# Nanobody substitutions at a loop-rich site on the ribonuclease P protein

A surface made mostly of loops poses a mixed chemical problem. Its exposed backbone groups need hydrogen-bond partners once water is displaced, while its side chains call for both nonpolar cover and compatible charges. The site examined here, on the ribonuclease P protein component from Bacillota, is such a surface, with tyrosines and lysines set among glycines and small hydrophobic patches.

Target sequence: MLYTQPLNHNRDFCRMYSRGKSLAHPLLVTYVMKNKLGYNRLGITASKKIGNAVKRNRARRIIRQAYFQTEKQLGCGYDIVLVARGRTVLAKSTDLLPVFLSHAKKLGFLAQNITI

Starting nanobody (VHH) sequence: QWQLVESGGGLVQAGGSLRLSCTASGFPIPPPAIGWYRQTAGNEREWVAFIRDDGILFYADSVEGRFTISRDNAKNTVYLQMNSLKPEDTAVYYCAAFYLNRRTNRITPYWGQGTPVTVSS

In silico complex, binder last:
């Protein structure tokens, strides 16, 4: 991570689920809210419905790697929560790249929208 | 390790312009990111503009189209050109540099002292 701090507190996740903008895909659900910090915060979750602890940890690692590979293309000042889905465990991080970038574009946090 | 000094604040009429400067002094190491924040009494500092070490620029919605951030690496200086100023832009403006501690994964901001800006009607 270059510009992103972890989002670790349960209250921040709850706020994101209730107030954040979101998009869902079979590989990934993305929540986003603006923050006032300038830097990004990232939370990654995988429910027990994904599988056992090994499968949940794999899903989180896949998502974290996809975020790391796309971080420089993202805007700043966003809180982001990424939620693993059942299919996430079966994927590679490269499968998530186009999904996450599509969510970033549609939800309006892709860096390419910066004025001159 | 290094110091940020803001300058260029002052009193200006609505619709006017100001240029803020933030100069690093000493033996500066270029920060991975540097930005401008502003604060009114009784409120938290809020982000205004951000420049990354790769040159990518970001702006808060409230200032986009009116403010321009830029950097002169030879002078270790970051500028905020503020145009079409409004009374609600009145605040103390702070420069900040950000470092990510990879061991703790926490971002540590380094703040300047602040430069006050007042926009009168």
């Amino acid at each position: 991570m270059l510009y992103t701090q972890p989002l670790n507190h349960n209250r921040d996740f709850c706020r994101m689920y209730s107030r954040g903008k979101s998009l869902a895909h079979p590989l990934l659900v993305t929540y986003v809210m603006k923050n006032k910090l300038g830097y990004n915060r990232l939370g990654i979750t995988a429910s027990k419905k994904i599988g056992n602890a090994v499968k949940r940890n794999r899903a989180r690692r896949i998502i974290r790697q996809a975020y790391f590979q796309t971080e420089k293309q993202l805007g700043c000042g966003y809180d982001i929560v990424l939620v693993a889905r059942g299919r996430t465990v079966l994927a590679k991080s490269t499968d998530l790249l186009p999904v996450f970038l599509s969510h970033a574009k549609k939800l309006g946090f892709l860096a390419q929208n910066i004025t001159i | 390790q290094w110091q940020l000094v803001e300058s260029g604040g002052g009193l200006v009429q609505a619709g006017g312009s100001l240029r803020l400067s933030c100069t690093a002094s000493g033996f500066p190491i270029p920060p991975p990111a540097i930005g401008w924040y502003r604060q009114t009494a009784g409120n938290e500092r809020e982000w205004v503009a951000f420049i990354r070490d790769d040159g990518i620029l970001f702006y808060a919605d409230s200032v986009e189209g009116r403010f321009t951030i830029s950097r002169d690496n030879a002078k270790n200086t970051v500028y905020l050109q503020m145009n079409s100023l409004k009374p609600e832009d009145t605040a103390v403006y702070y420069c900040a540099a950000f470092y990510l501690n990879r061991r703790t994964n926490r971002i540590t901001p380094y703040w300047g002292q602040g430069t006050p800006v007042t926009v009168s009607s």

All structures and effects on binding described here are computed predictions, not laboratory measurements. Residues are numbered sequentially along each chain, without an antibody numbering scheme. Substitutions are always in the nanobody, and each mutant is compared with the parent sequence, meaning the best design up to that point.

## The CDR loops across the site

The first mutant combines Phe50Ala, Phe58Met and Ile107Leu, and its predicted affinity is lower. In the parent sequence, both CDR2 phenylalanines meet target Cys76, and Phe58 also covers target Gly75 and Ala111. In CDR3, Ile107 lies against target Gln5 and Tyr39, with a backbone hydrogen bond to the glutamine. The mutant cannot be placed reliably on the target. Loss of aromatic surface is a plausible cause, although the substitutions are not separated.

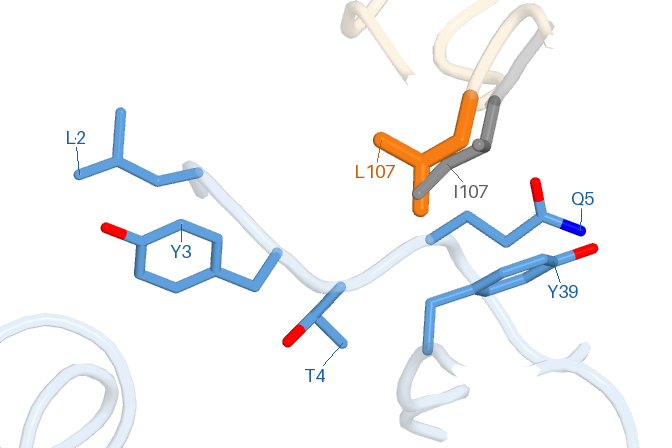
Ile107Leu beside target Gln5 and Tyr39, with the old side chain in gray, the new one in orange and target residues in blue. The close-ups each come from a single predicted structure, whose polar contacts are dashed; some don't hold up in repeat predictions, and the text doesn't count them.

With Leu57Ile, Arg102Tyr and Asn105Gly, predicted affinity is much lower. Leu57 in CDR2 originally contacts target Ile114, while in CDR3 Arg102 grazes target Met1 and Asn105 rests on target Pro6. No dependable binding mode emerges for the mutant. Glycine removes a side chain and may loosen CDR3, but either accompanying change could also contribute.

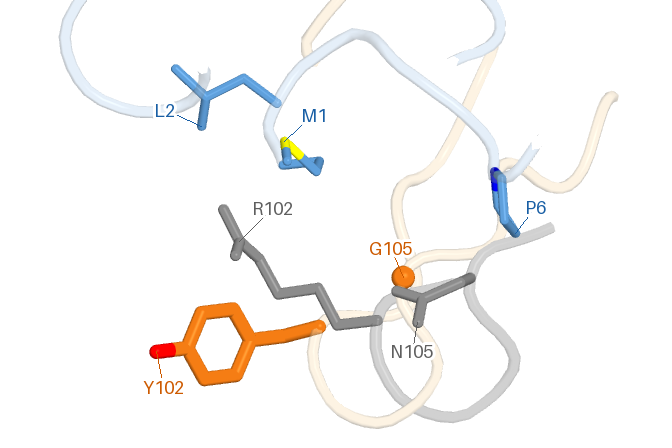
Asn105Gly and Arg102Tyr near target Met1, Leu2 and Pro6.

Pro32Met, Phe58Leu and Ile107Val together also give much lower predicted affinity, and the modelled complex is uncertain. Pro32 in CDR1 sits against target Tyr3 in the parent sequence. Methionine releases the proline's backbone restraint while the other substitutions shrink nonpolar side chains, so several parts of the interface may weaken at once.

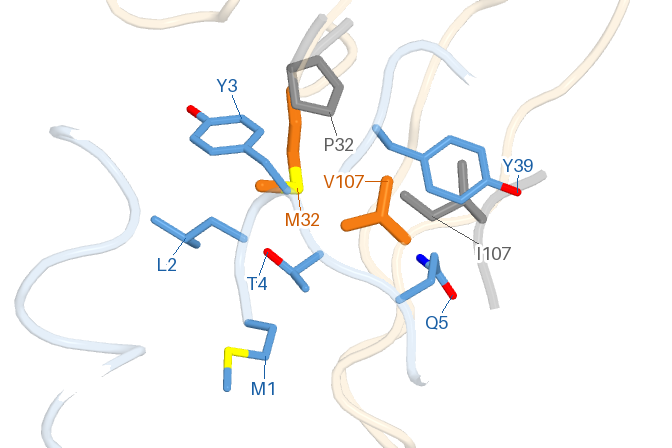
Ile107Val and Pro32Met with target Tyr3, Gln5 and Tyr39.

Pairing Pro32Tyr with Ile107Pro leaves predicted affinity about the same. Tyr32 finds no lasting partner, whereas Pro107 keeps the backbone hydrogen bond to target Gln5 and lies along target Leu2, Tyr3 and Thr4. The nanobody's Arg106 gains contact with target Pro6, but its Phe98, Leu100 and Asn105 part from target Tyr39, Met1 and Pro6, respectively. Gains and losses appear to balance, and the parent sequence is retained.

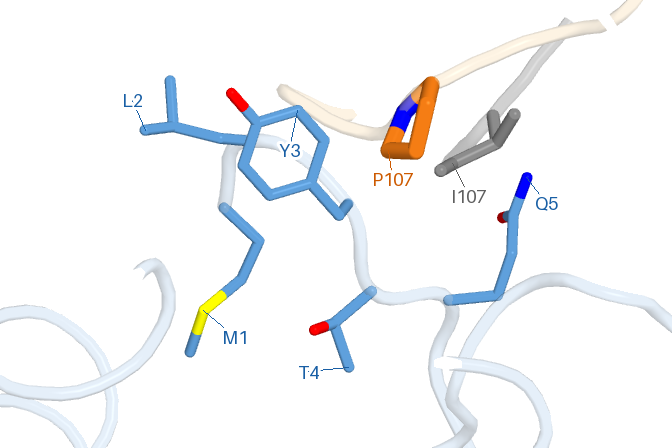
Ile107Pro along target Met1 to Gln5, with the old binder superimposed on the new pose.

For the Arg52Glu and Ile107Met mutant, predicted affinity is far lower. Arg52 in CDR2 normally contacts target Tyr3 and Lys72 and hydrogen-bonds to the lysine's backbone. Glutamate is shorter, oppositely charged and unable to donate that bond. This could explain why no reliable complex is obtained, though the effect of methionine is not isolated.

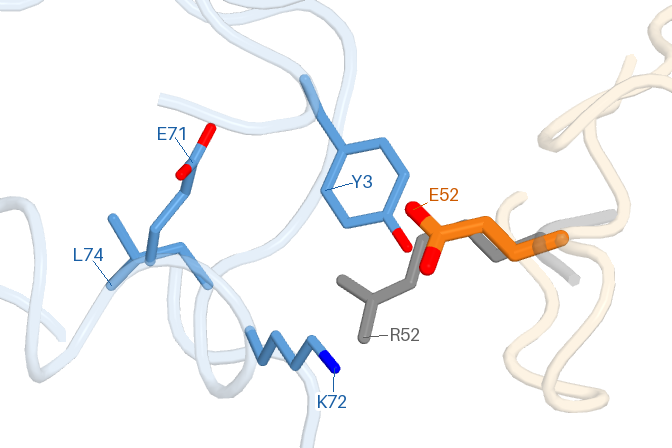
Arg52Glu near target Tyr3, Glu71 and Lys72, with the mutant superimposed on the earlier pose.

## CDR2 and the target's C-terminal region

Phe58Glu alone makes predicted affinity lower. The substitution removes the ring that covers target Gly75, Cys76 and Ala111, and the nanobody's position becomes uncertain. This patch offers little to compensate a carboxylate for losing its water, so it probably suits a nonpolar partner better.

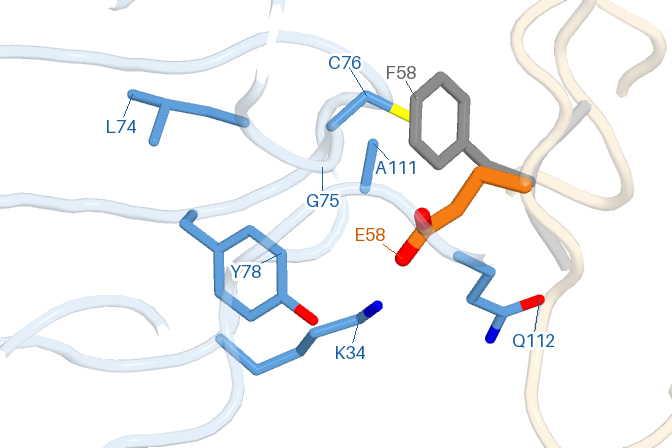
Phe58Glu beside target Gly75, Cys76 and Ala111.

Phe58Trp, at the same position, leaves predicted affinity essentially unchanged. The indole preserves the phenylalanine's contacts, reaches target Tyr78 and hydrogen-bonds to the backbone of target Cys76, while the nanobody's framework Trp47 loses touch with that cysteine. The patch seems to accept either aromatic side chain, with no net benefit from the added contacts. Phe58 stays in the parent sequence.

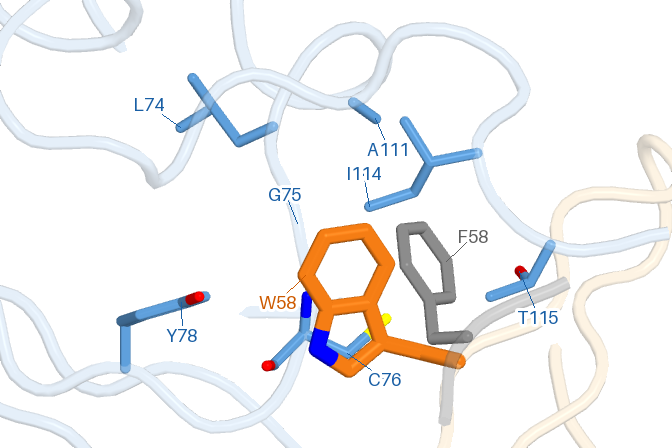
Phe58Trp with target Gly75, Cys76, Tyr78 and Ala111.

The mutant carrying Leu57Phe and Asn105Leu has lower predicted affinity. The original residues touch target Ile114 and Pro6, respectively, and their replacements cannot be located with confidence. The ring may fit poorly at position 57, or CDR3 may depend on the polar asparagine, and this pair does not distinguish the two.

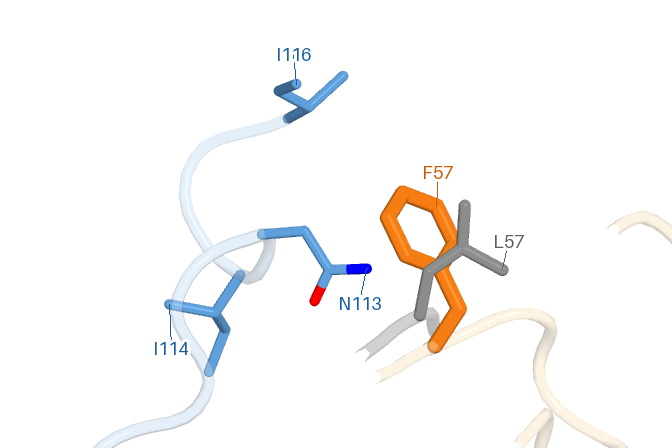
Leu57Phe near target Asn113, Ile114 and Ile116.

When Leu57Val, Phe58Leu and Arg106Thr are combined, predicted affinity is much lower. Arg106 in CDR3 only brushes target Gln5 in the parent sequence, whereas Leu57 and Phe58 between them cover target Ile114, Gly75, Cys76 and Ala111. Trimming both CDR2 neighbours may leave that surface poorly covered, although there is no trustworthy mutant structure to confirm it.

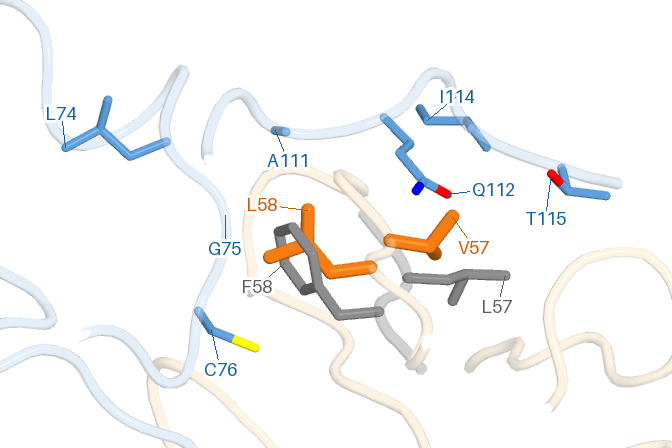
Phe58Leu and Leu57Val with target Gly75, Cys76, Ala111 and Ile114.

Leu57Phe recurs alongside Arg102Glu and Asn105Ser, giving far lower predicted affinity. The substitutions alter the residues that face target Ile114, Met1 and Pro6, and they reverse a charge in CDR3. The binding mode is unresolved, and the modest original contacts do not explain so large a drop.

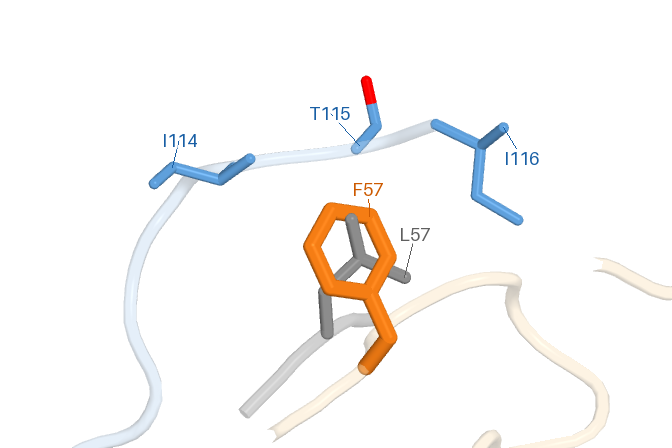
Leu57Phe beside target Ile114, Thr115 and Ile116.

Arg52Lys, Ile56Val and Arg102Ser yield a mutant whose predicted affinity is much lower, with no well-defined complex. In the parent sequence, Ile56 and Arg102 make only glancing contact with target Ile114 and Met1, which makes position 52 the likelier cause. Lysine keeps the charge but lacks the flat guanidinium group, which may be needed to meet both target Tyr3 and the backbone of target Lys72.

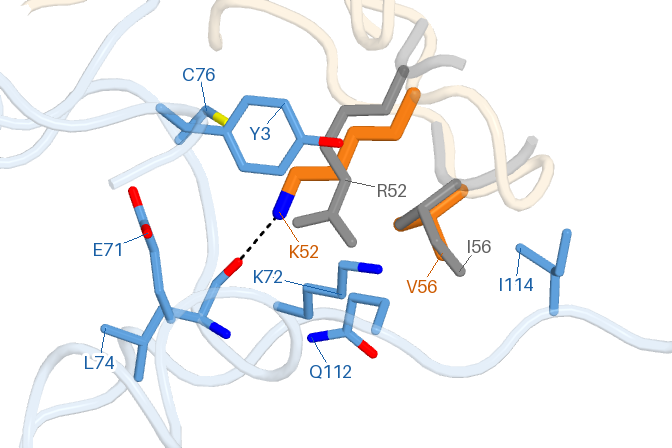
Arg52Lys and Ile56Val with target Tyr3, Lys72 and Ile114.

With Arg52His and Ile107Thr, predicted affinity is again far lower. Histidine lacks arginine's reach toward the target Lys72 backbone, and threonine puts a hydroxyl where isoleucine meets target Gln5 and Tyr39. Either could be costly, but the mutant's placement is too uncertain to tell.

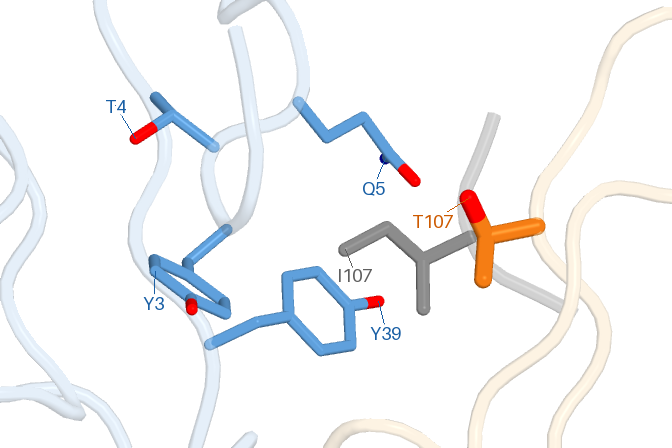
Ile107Thr near target Gln5 and Tyr39, with the mutant superimposed on the earlier pose.

## CDR1, CDR3 and the target's N-terminal segment

Ala33Met alone makes predicted affinity much higher. Alanine at this CDR1 position has no persistent contact with the target, whereas methionine reaches target Tyr3. Its long, flexible, nonpolar side chain probably fills space beside the ring that a methyl group leaves empty. This mutant becomes the parent sequence.

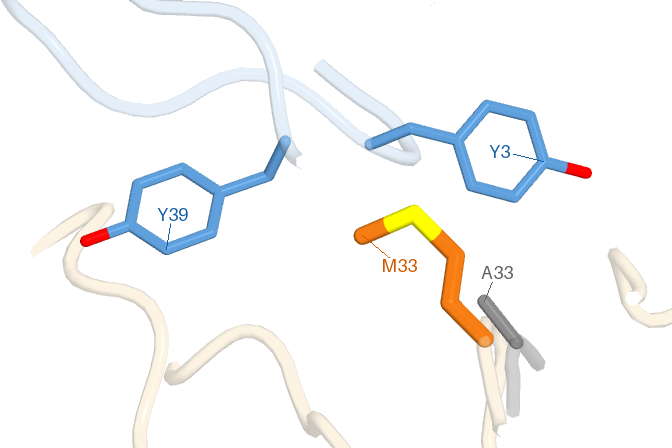
Ala33Met with target Tyr3 and Tyr39.

Adding Ile56Leu, Arg106Trp and Ile107Met gives higher predicted affinity. Leu56 meets target Ile114, where the parent's isoleucine has no steady contact. Trp106 replaces a light touch on target Gln5 with broad contact across target Met1, Thr4, Gln5, Pro6 and Leu42. Met107 extends its position's contacts to target Leu2 and Tyr3, and exchanges the hydrogen bond to target Gln5 for backbone pairing with target Met1 and Thr4.

The nanobody also shifts. Its Phe50 reaches target Tyr39 and its Asn105 pairs with the backbone of target Met1, while its Glu46 and Trp47 lose their interactions with target Lys36 and its Leu100 leaves target Met1. Wider coverage of the N-terminal segment may explain the gain, but no single substitution can be credited. All three are carried forward.

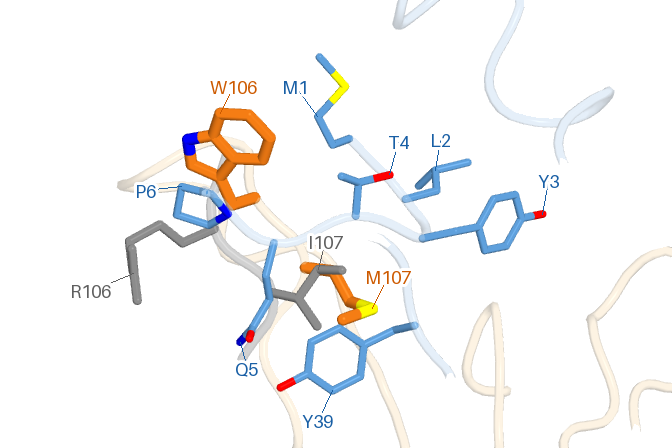
Ile107Met and Arg106Trp with target Met1 to Pro6 and Tyr39, with the old binder superimposed on the new pose.

Phe98Leu is combined with the reversion Met107Ile, and predicted affinity is higher. Leu98 in CDR3 contacts target Tyr39, as phenylalanine does. Ile107 gives up methionine's wider contacts and backbone pairing, keeps to target Gln5 and Tyr39, and restores the hydrogen bond to the glutamine. Framework Glu46 and Trp47 recover target Lys36, and the nanobody's Asp53 settles against target Tyr3. In exchange, its Phe50 leaves target Tyr39, and target Met1 loses the Asn105 backbone bond and the Trp106 contact. The pair may let CDR3 and the framework seat well at the same time, and both substitutions enter the parent sequence.

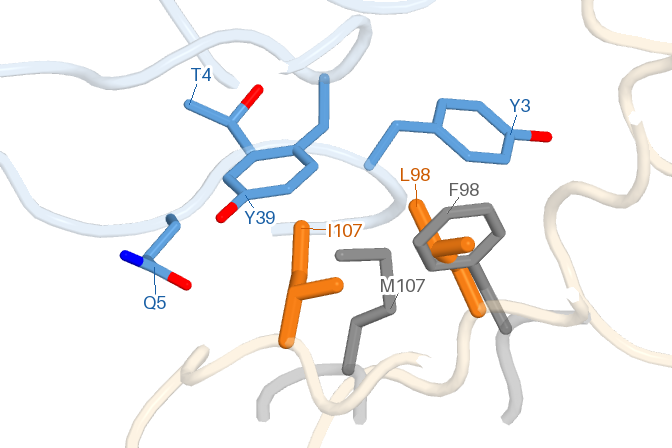
Met107Ile and Phe98Leu near target Tyr3, Gln5 and Tyr39, with the old binder superimposed on the new pose.

The single substitution Pro32Asn results in lower predicted affinity. Asparagine still touches target Tyr3, but CDR3 rearranges. Its Leu100 loses that tyrosine, Asn105 trades its packing against target Met1 and Pro6 for a backbone bond to the methionine, and Trp106 gains target Met1 and Thr4. Proline may help organize the loops around the tyrosine, although the neutral mutant containing Pro32Tyr suggests it is not always required. Pro32 is kept.

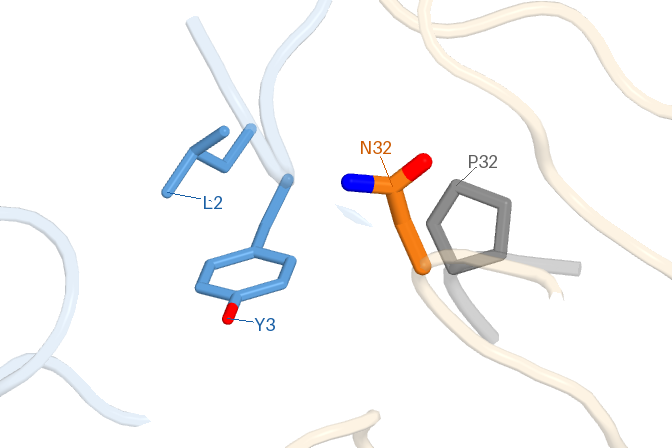
Pro32Asn beside target Leu2 and Tyr3.

## The interface as a whole

The best design overall carries Ala33Met, Ile56Leu, Phe98Leu and Arg106Trp, and its predicted affinity is much higher than that of the starting nanobody. Its interface is modelled with confidence.

Final sequence: QWQLVESGGGLVQAGGSLRLSCTASGFPIPPPMIGWYRQTAGNEREWVAFIRDDGLLFYADSVEGRFTISRDNAKNTVYLQMNSLKPEDTAVYYCAALYLNRRTNWITPYWGQGTPVTVSS

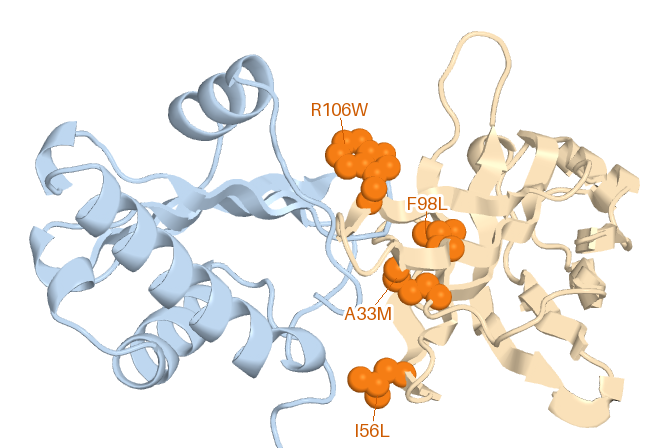
The final complex, with the target in pale blue, the nanobody in pale orange and the side chains that differ from the start as orange spheres.

The predictions favor a binder that surrounds target Tyr3 and Tyr39 with nonpolar side chains. Methionine at binder position 33 has the clearest support, since it helps on its own and touches both rings in the final model. The binder's Pro32 and Leu100 add cover at the first tyrosine, and its Leu98 and Ile107 at the second. Its Trp106 and the Ile107 backbone hold target Gln5. Leu56, Leu98 and Trp106 are supported only in combinations, and Leu56 is not among the final contacts.

In CDR2, the predictions favor an aromatic residue at position 58, over target Gly75, Cys76 and Ala111, and arginine at position 52, reaching the target Lys72 backbone. The final model also retains hydrogen bonds from binder Asp53 to target Tyr3 and from framework Tyr37 and Trp47 to the backbone of target Leu37 and Lys36, plus a salt bridge from binder Asp61 to target Lys34. These are not tested by substitution.

On the evidence of single substitutions, the predictions disfavor glutamate at binder position 58 and asparagine at position 32. Every mutant that replaces the binder's Arg52, Leu57, Arg102 or Asn105, or puts an aliphatic residue at position 58, also has lower predicted affinity, so these changes are best avoided, though each is seen only alongside others.